Side chain choices in an antibody against a putative gamma-glutamylcyclotransferase

The target was a bacterial protein annotated as a putative gamma-glutamylcyclotransferase. Its binding site consisted largely of loops, with contributions from helices and strands, and offered a mix of aromatic, polar and charged side chains.

Target sequence: MERLFVYGTLAPGRSNHYVLEDISGNWEAATLTAYMLDEGWGLEQGFPGIVPSDEGKEVRGSVFSSDHLSEYWSMIDEFEGSDYQRVLVQVRIESDEVIEAYVYALAT

Starting antibody Fv: VH: QITLKESGPTLVKPTQTLTLTCTFSGFSLTNHHIELSWIRQPPGKALEWLASIGARDHQYYNPSLKSRLTVTKDTSKNQVVLTMTNMDPVDTATYYCARASGDTFLYWGQGTLVTVSS VL: DIQMTQSPSSLSTSVGDRVTITCRASQDIRFMLAWYQQKPGKAPKLLIYDIDDLQSGVASRFSGSGSGTDFTFTISSLQPEDVATYFCQQGSNQPSTFGQGTKLEIK

Structure prediction before any mutation:
Amino acid sequence: MERLFVYGTLAPGRSNHYVLEDISGNWEAATLTAYMLDEGWGLEQGFPGIVPSDEGKEVRGSVFSSDHLSEYWSMIDEFEGSDYQRVLVQVRIESDEVIEAYVYALAT
Amino acid sequence: QITLKESGPTLVKPTQTLTLTCTFSGFSLTNHHIELSWIRQPPGKALEWLASIGARDHQYYNPSLKSRLTVTKDTSKNQVVLTMTNMDPVDTATYYCARASGDTFLYWGQGTLVTVSS
Amino acid sequence: DIQMTQSPSSLSTSVGDRVTITCRASQDIRFMLAWYQQKPGKAPKLLIYDIDDLQSGVASRFSGSGSGTDFTFTISSLQPEDVATYFCQQGSNQPSTFGQGTKLEIK
């Protein structure tokens, strides 16, 4: 069982959800703590994304849980591109449980 | 700095095709999390989302207007183009180009009023 | 489509008053609700996203609350520069939809 936290267009009902649509799994609401950088950190303009940090703010999103994600990581990595890096983070789900999930964060 | 600007005709006759161009700077549409949207506002009425386009030519249209709308992009010119066929006086509105940020619209052009006179 | 219904449609009140505007969605939109300010002849300006998160550079007198289908926008102490039309917007499902607006005036 692997998990992906999404905070943008990969989420259900959003424009790029088709990337995940064929992967069997479950969605649930979740939050993580990060800096949200729609305009970048002054390093690059126009790149939306997050940088996980205990000092950031609560970012609302969704966690996708699947036994099949290992088969698709290369495809999802290629879709996200080199502006993003897949990292393991702690997220809080609706039950208040803290779980591990991958997220695509801004590459440094 | 992110900017968006709408251009095109301000007066269109009924049945004609409207073509509007959004010219943007400060970002590119190569990032898959960035979408550019067309949103209109008839005088005194609510905003209405029309269409969005992102990377890899993934377009989305308001189902109520889908048969009349086409959105395209030219990444070499930093432009997105909206085409709306069979214009009618009820389509008189200010047309905005906006960049989505998550599920909201943080960056907007100034808008262009398009009048459809009959 | 998800319908967004605002109340009231117009409001006239005094500088310093507390202003409350409500927005109801026709179905659950979770946290994906935003509030915009629009002054005459200008594009909308994003004030609040995700129900209660204040956009950078927006004055702290603006706030939001609610959940699920029922949402509230508040100006704690009305200022002259707050004369505008205010819209809610859902981003949960395409097509994204907007409330009809609340026109706010000063007596």

Antibody residues carry H: for the heavy chain or L: for the light chain, while unprefixed residues belong to the target. Numbering is sequential along each chain. All structures and changes in binding were computed, and none was measured.

In the starting model, CDR-H1 lay against F47, P48, F79 and Y84, CDR-H2 met S15, Y18 and F79, and CDR-H3 made polar contacts with R14, D38 and E39. The light chain gathered around R60. Each candidate carried one replacement and was compared with the incumbent, the best design up to that point.

The first candidate changed R to V at position H:56, and the bottom line was that predicted binding was about the same. In this CDR-H2 position, arginine and valine both rested against F79, suggesting that the contact needed no positive charge. The starting design remained the incumbent.

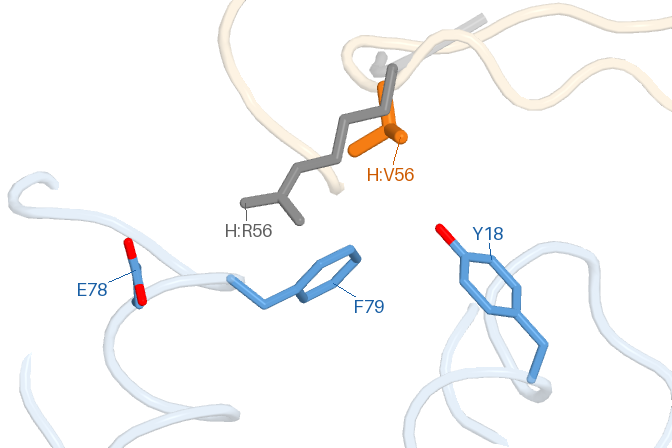
R to V at H:56, with the old side chain gray, the new one orange, and target residues Y18, E78 and F79 blue. Each close-up shows one of several predicted models, with close polar atoms joined by dashes; the text goes by what most predictions agree on, which may be fewer bonds.

Replacing H with T at position H:32 was classed as affinity-enhancing in the prediction. This CDR-H1 residue kept its contact with F79 but gave up packing against E80 and, in this model, a backbone hydrogen bond to N16. Its neighbors gained: H:N31 hydrogen-bonded to D83 and H:H33 reached Y7. Farther away, H:R99 lost its salt bridge to D38 and H:Y107 its packing against E39. The smaller side chain may have let the loop settle better. H:T32 was carried forward.

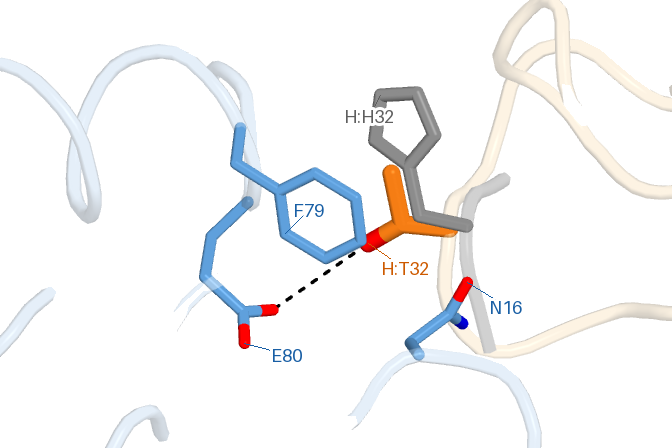
H to T at H:32, beside target residues N16, F79 and E80.

Following the replacement of G with F at position H:102, the antibody was expected to bind more tightly. Glycine in this CDR-H3 position had offered only a backbone hydrogen bond to R14. Phenylalanine kept it and set its ring against Y7, M36, L37, P48 and G49. H:H33 traded Y7 for a hydrogen bond to T9, while the links from L:Y49 to K57 and L:D53 to R60 lapsed. Covering a largely nonpolar patch probably outweighed those losses, and this candidate became the incumbent.

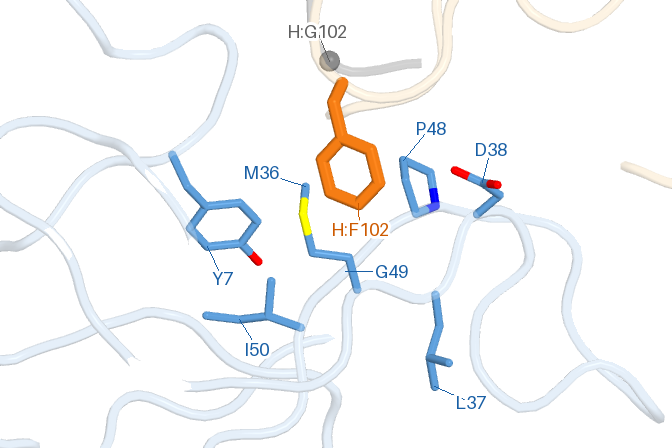
G to F at H:102, among target residues Y7, M36, L37, P48 and G49.

Y to M at position H:60, compared with the incumbent, was predicted to preserve affinity. Methionine still lay against S15 but lacked the tyrosine's hydrogen bonds to N16 and the S15 backbone. Elsewhere, H:T32 met E80 and H:D103 formed a salt bridge with R14, possibly compensating. The tyrosine stayed.

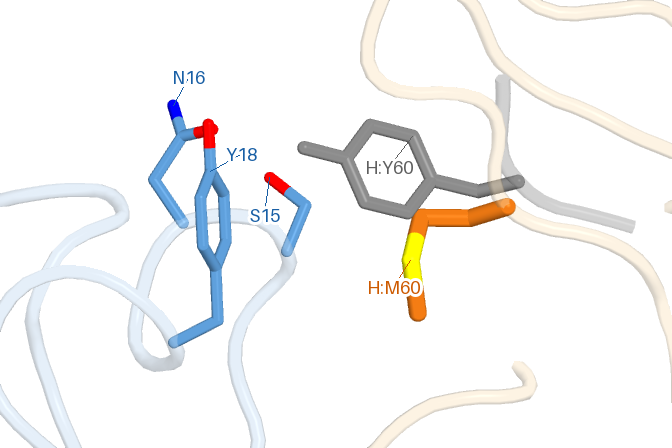
Y to M at H:60, near target residues S15, N16 and Y18.

For Y to W at position L:49, affinity was estimated to be close to the incumbent's. This framework tyrosine had only grazed K57, whereas the larger tryptophan leaned on M36, and H:Y107 picked up contact with D38. The extra packing brought no evident benefit, and the replacement was dropped.

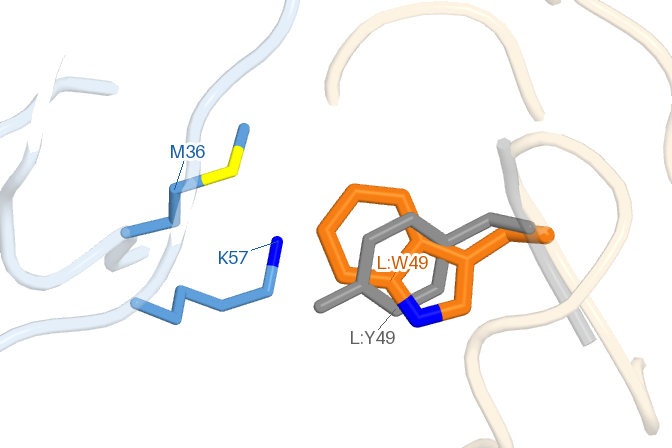
Y to W at L:49, with target residues M36 and K57.

The computed verdict on T to N at position H:32 was essentially unchanged binding. Both residues touched F79 and made the backbone hydrogen bond to N16, which had reappeared in the incumbent. Asparagine added a hydrogen bond to the F79 backbone as H:R56 lost its own, and H:H58 gained one to Y18. It looked like an even exchange, and threonine remained.

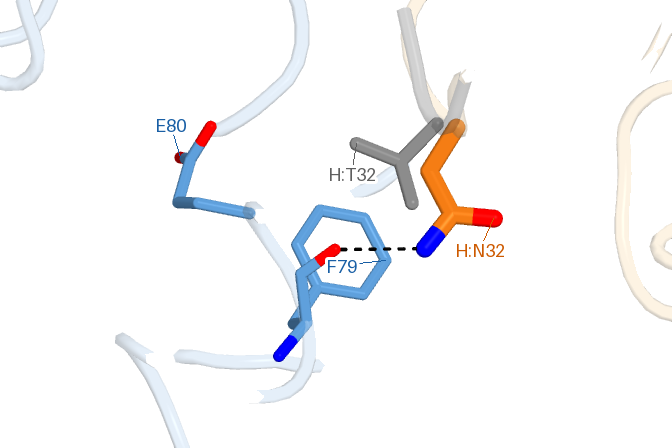
T to N at H:32, next to target residues F79 and E80.

The candidate with L to H at position H:106 fell into the predicted affinity-neutral class. Leucine had skimmed D38, and histidine only skimmed E39. Along CDR-H3, H:D103 paired with R14, H:S101 lost its bond to D38, and H:F102 exchanged M36 and L37 for G8. With no net gain from this reshuffling, leucine was kept.

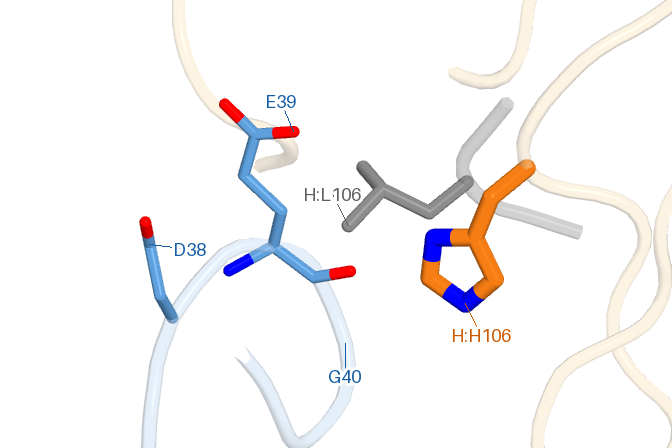
L to H at H:106, alongside target residues D38, E39 and G40.

After A to L at position H:100, the antibody was predicted to bind far more tightly. Alanine had made no consistent contact with the target, and leucine only brushed T9 and R14, so direct contacts did not explain so large a gain. However, H:H33 now packed against Y7 and P48 in place of its hydrogen bond to T9. The bulkier nonpolar side chain may have filled space within the antibody and supported the neighboring loops. This candidate became the incumbent.

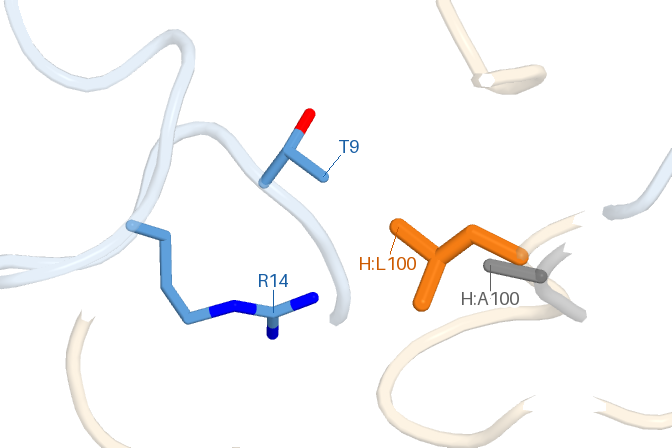
A to L at H:100, with target residues T9 and R14.

Relative to that incumbent, L to E at position H:100 was predicted to reduce affinity. Glutamate formed a salt bridge with R14, as did H:D103. But H:F102, though now touching D38, lost its backbone bond to R14, and H:T32 and H:R56 lost hydrogen bonds to the backbones of F79 and E78, respectively. A charged group is costly to remove from water, and the new pairing may not have repaid that cost. Leucine stayed.

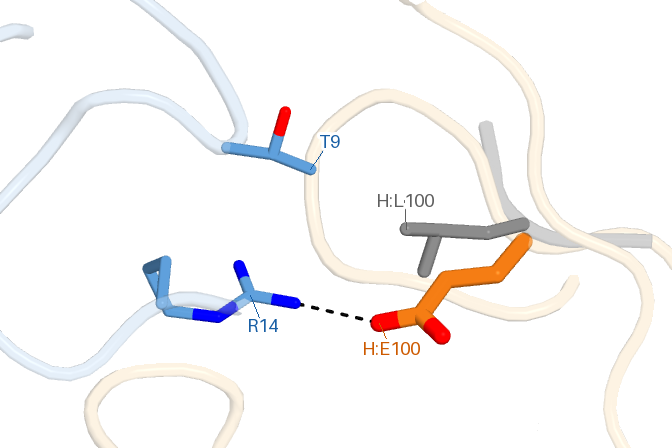
L to E at H:100, with target residues T9 and R14.

The candidate carrying G to Y at position H:26 had an estimated affinity similar to the incumbent's. Glycine had shared a backbone-to-backbone hydrogen bond with G46, which tyrosine reduced to a glancing contact. The ring found no substantial partner, and the lost bond apparently mattered little. Glycine was retained.

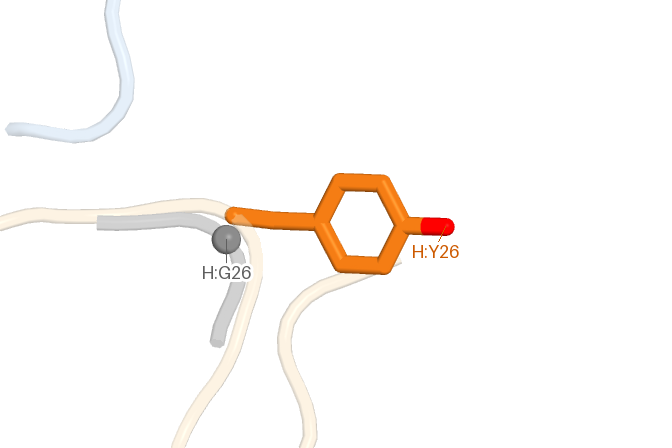
G to Y at H:26, with no target residue close enough to be drawn.

For F to V at position L:31, the upshot was poorer predicted binding. The CDR-L1 phenylalanine had covered both R60 and G61 on a target strand, while valine reached only R60. Its neighbor L:R30 lost contact with A29 and a hydrogen bond to the G61 backbone, and H:T32 lost its bond to the F79 backbone. A broad ring probably held this loop against the strand better than a short, branched side chain could. The incumbent stood.

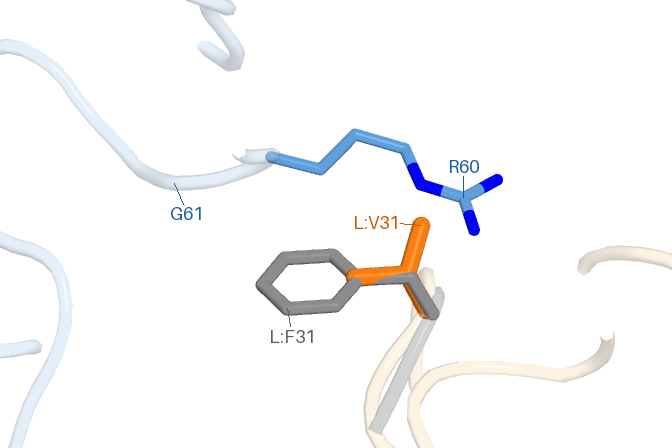
F to V at L:31, beside target residues R60 and G61.

D to W at position L:53 was classified by the calculation as affinity-neutral. The CDR-L2 aspartate had formed a salt bridge with K57, and tryptophan instead lay against K57 and E58. Packing seemed to substitute for charge pairing without improving on it, so aspartate remained.

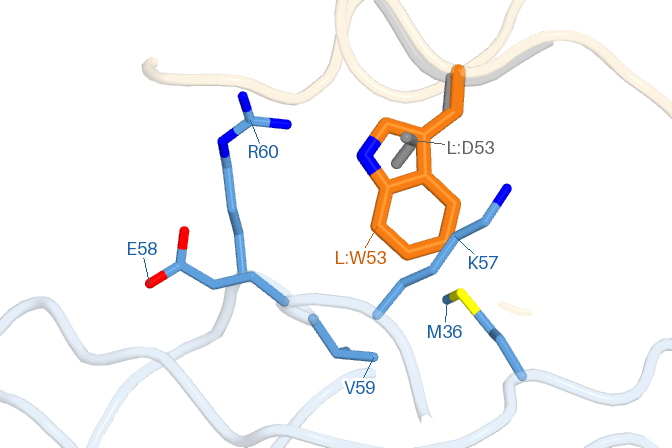
D to W at L:53, near target residues M36, K57, E58, V59 and R60.

Following S to K at position H:101, the antibody was expected to bind less tightly. Serine had hydrogen-bonded to D38, and lysine both packed against that residue and formed a salt bridge with it. H:F27 also reached G46, and L:Q55 bonded to D38. However, H:F102 came away from L37 and H:T32 lost its bond to the F79 backbone. The long side chain may have disturbed the seating of the adjacent ring. Serine was kept.

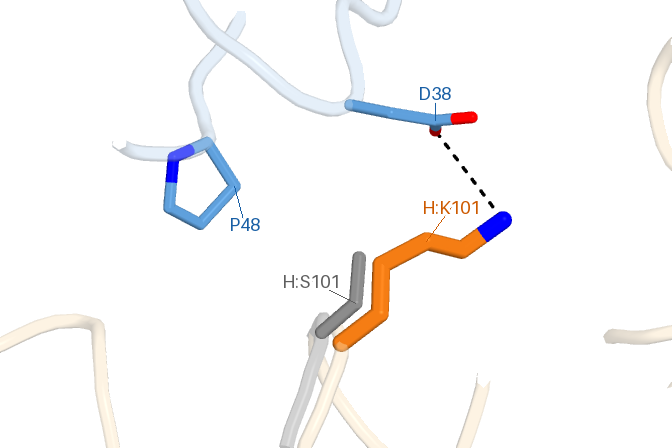
S to K at H:101, with target residues D38 and P48.

Against the incumbent, R to V at position H:99 was predicted to maintain affinity. Valine gave up arginine's salt bridge with D38 and hydrogen bond to the G46 backbone, and joined H:I2 and H:F27 against W41. H:G26 gained a backbone bond with L43, while H:T32 lost its hydrogen bonds and H:I34 left F47. The two arrangements appeared comparable, and arginine stayed.

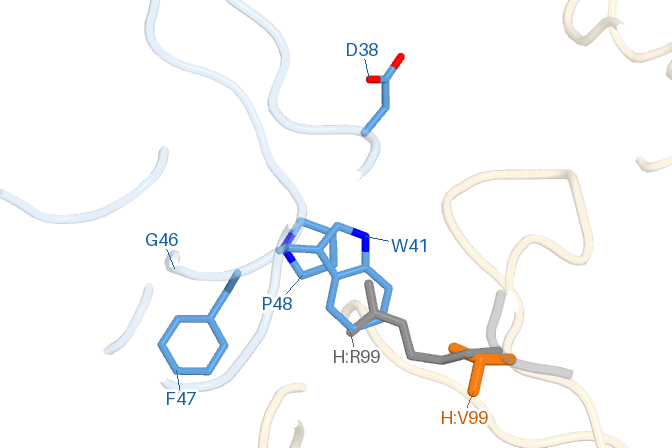
R to V at H:99, among target residues D38, W41, G46, F47 and P48.

With S to N at position H:28, estimated affinity was near that of the incumbent. Serine had made only marginal contact with Q45, and asparagine had no lasting partner, as might be expected at the rim of an interface. The replacement was not adopted.

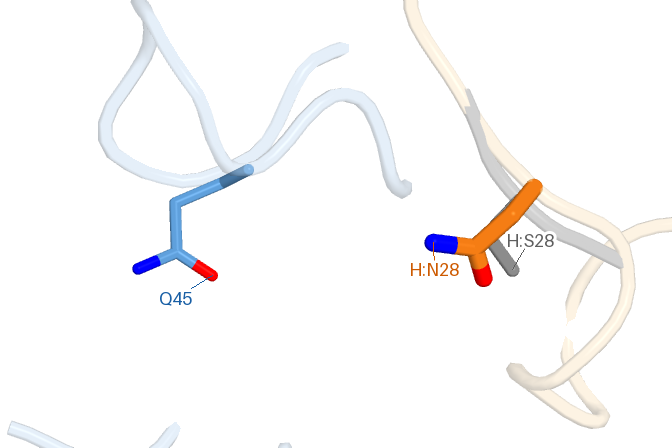
S to N at H:28, near target residue Q45.

The bottom line on F to Q at position H:102 was weaker predicted binding. Glutamine kept the backbone bond to R14 and still touched Y7 and M36, but no longer reached L37, P48 or G49. In CDR-H1, H:H33 left P48, H:I34 left F47, and H:T32 lost its bond to the F79 backbone. A flexible polar side chain was probably a poor substitute for a ring on this nonpolar patch. Phenylalanine stayed.

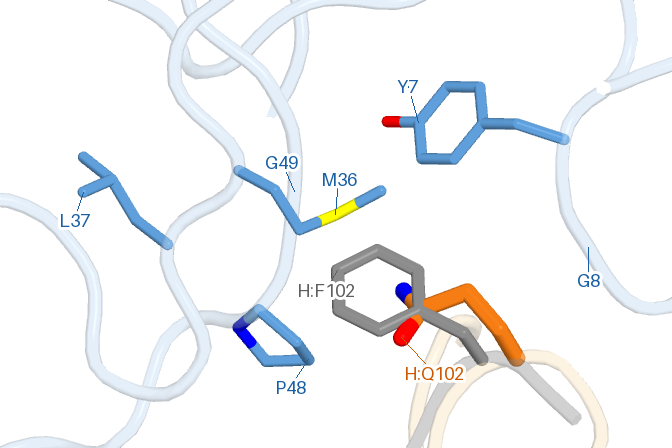
F to Q at H:102, among target residues Y7, G8, M36, L37, P48 and G49.

Y to F at position H:60 was classed as neutral for predicted affinity. Removing the hydroxyl removed the hydrogen bond to the S15 backbone, but the ring still rested on S15. Together with the methionine candidate, this suggested that the bond was dispensable. The incumbent kept its tyrosine.

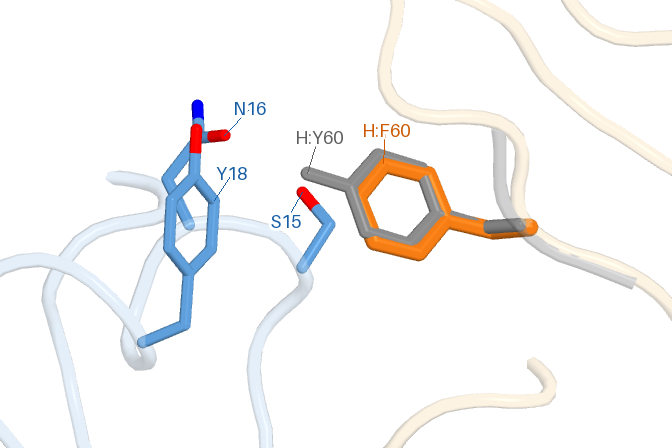
Y to F at H:60, near target residues S15, N16 and Y18.

Following D to L at position H:103, the antibody was expected to bind about as tightly as the incumbent. The CDR-H3 aspartate had only grazed R14. Leucine lay against G8 and R14, but H:F102 lost its backbone bond to R14, which may have canceled the benefit. Aspartate was retained.

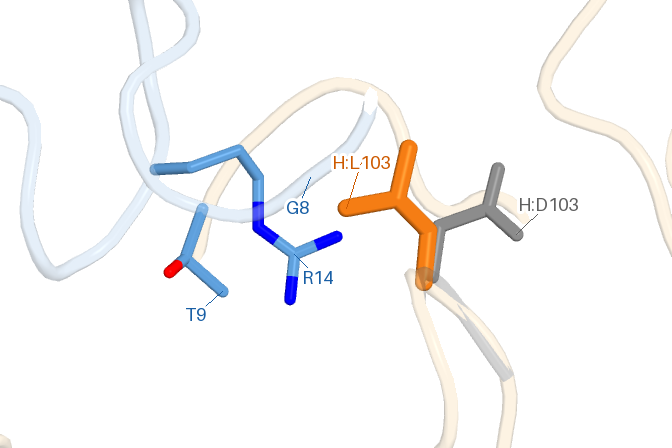
D to L at H:103, with target residues G8, T9 and R14.

The best design overall combined H to T at position H:32, A to L at position H:100 and G to F at position H:102. It was predicted to bind far better than the starting antibody, and its interface was modeled with confidence.

Final antibody Fv: VH: QITLKESGPTLVKPTQTLTLTCTFSGFSLTNTHIELSWIRQPPGKALEWLASIGARDHQYYNPSLKSRLTVTKDTSKNQVVLTMTNMDPVDTATYYCARLSFDTFLYWGQGTLVTVSS VL: DIQMTQSPSSLSTSVGDRVTITCRASQDIRFMLAWYQQKPGKAPKLLIYDIDDLQSGVASRFSGSGSGTDFTFTISSLQPEDVATYFCQQGSNQPSTFGQGTKLEIK

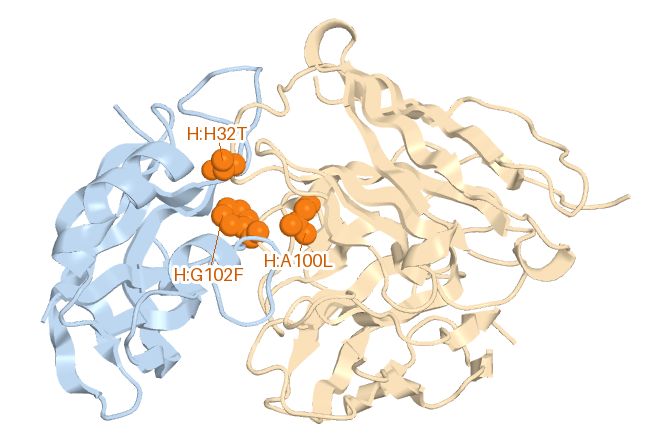
The whole final complex, with the target pale blue, the antibody pale orange, and the side chains that differ from the start as orange spheres.

For this target, the predictions favored nonpolar bulk in CDR-H3: an aromatic ring at H:102 over Y7, M36, L37, P48 and G49, and leucine at H:100, whose benefit may have been indirect. Between them, they preferred a small hydrogen-bonding serine at H:101 facing D38. They also favored a compact polar residue, threonine or asparagine, at H:32 beside F79, and a broad ring at L:31 across R60 and G61. Positions such as H:56, H:60, H:99 and L:53 tolerated quite different side chains.

The predictions argued against trading either ring for the smaller side chains tried, and against glutamate at H:100 or lysine at H:101. Both charged residues formed salt bridges with the target, yet both lowered predicted affinity.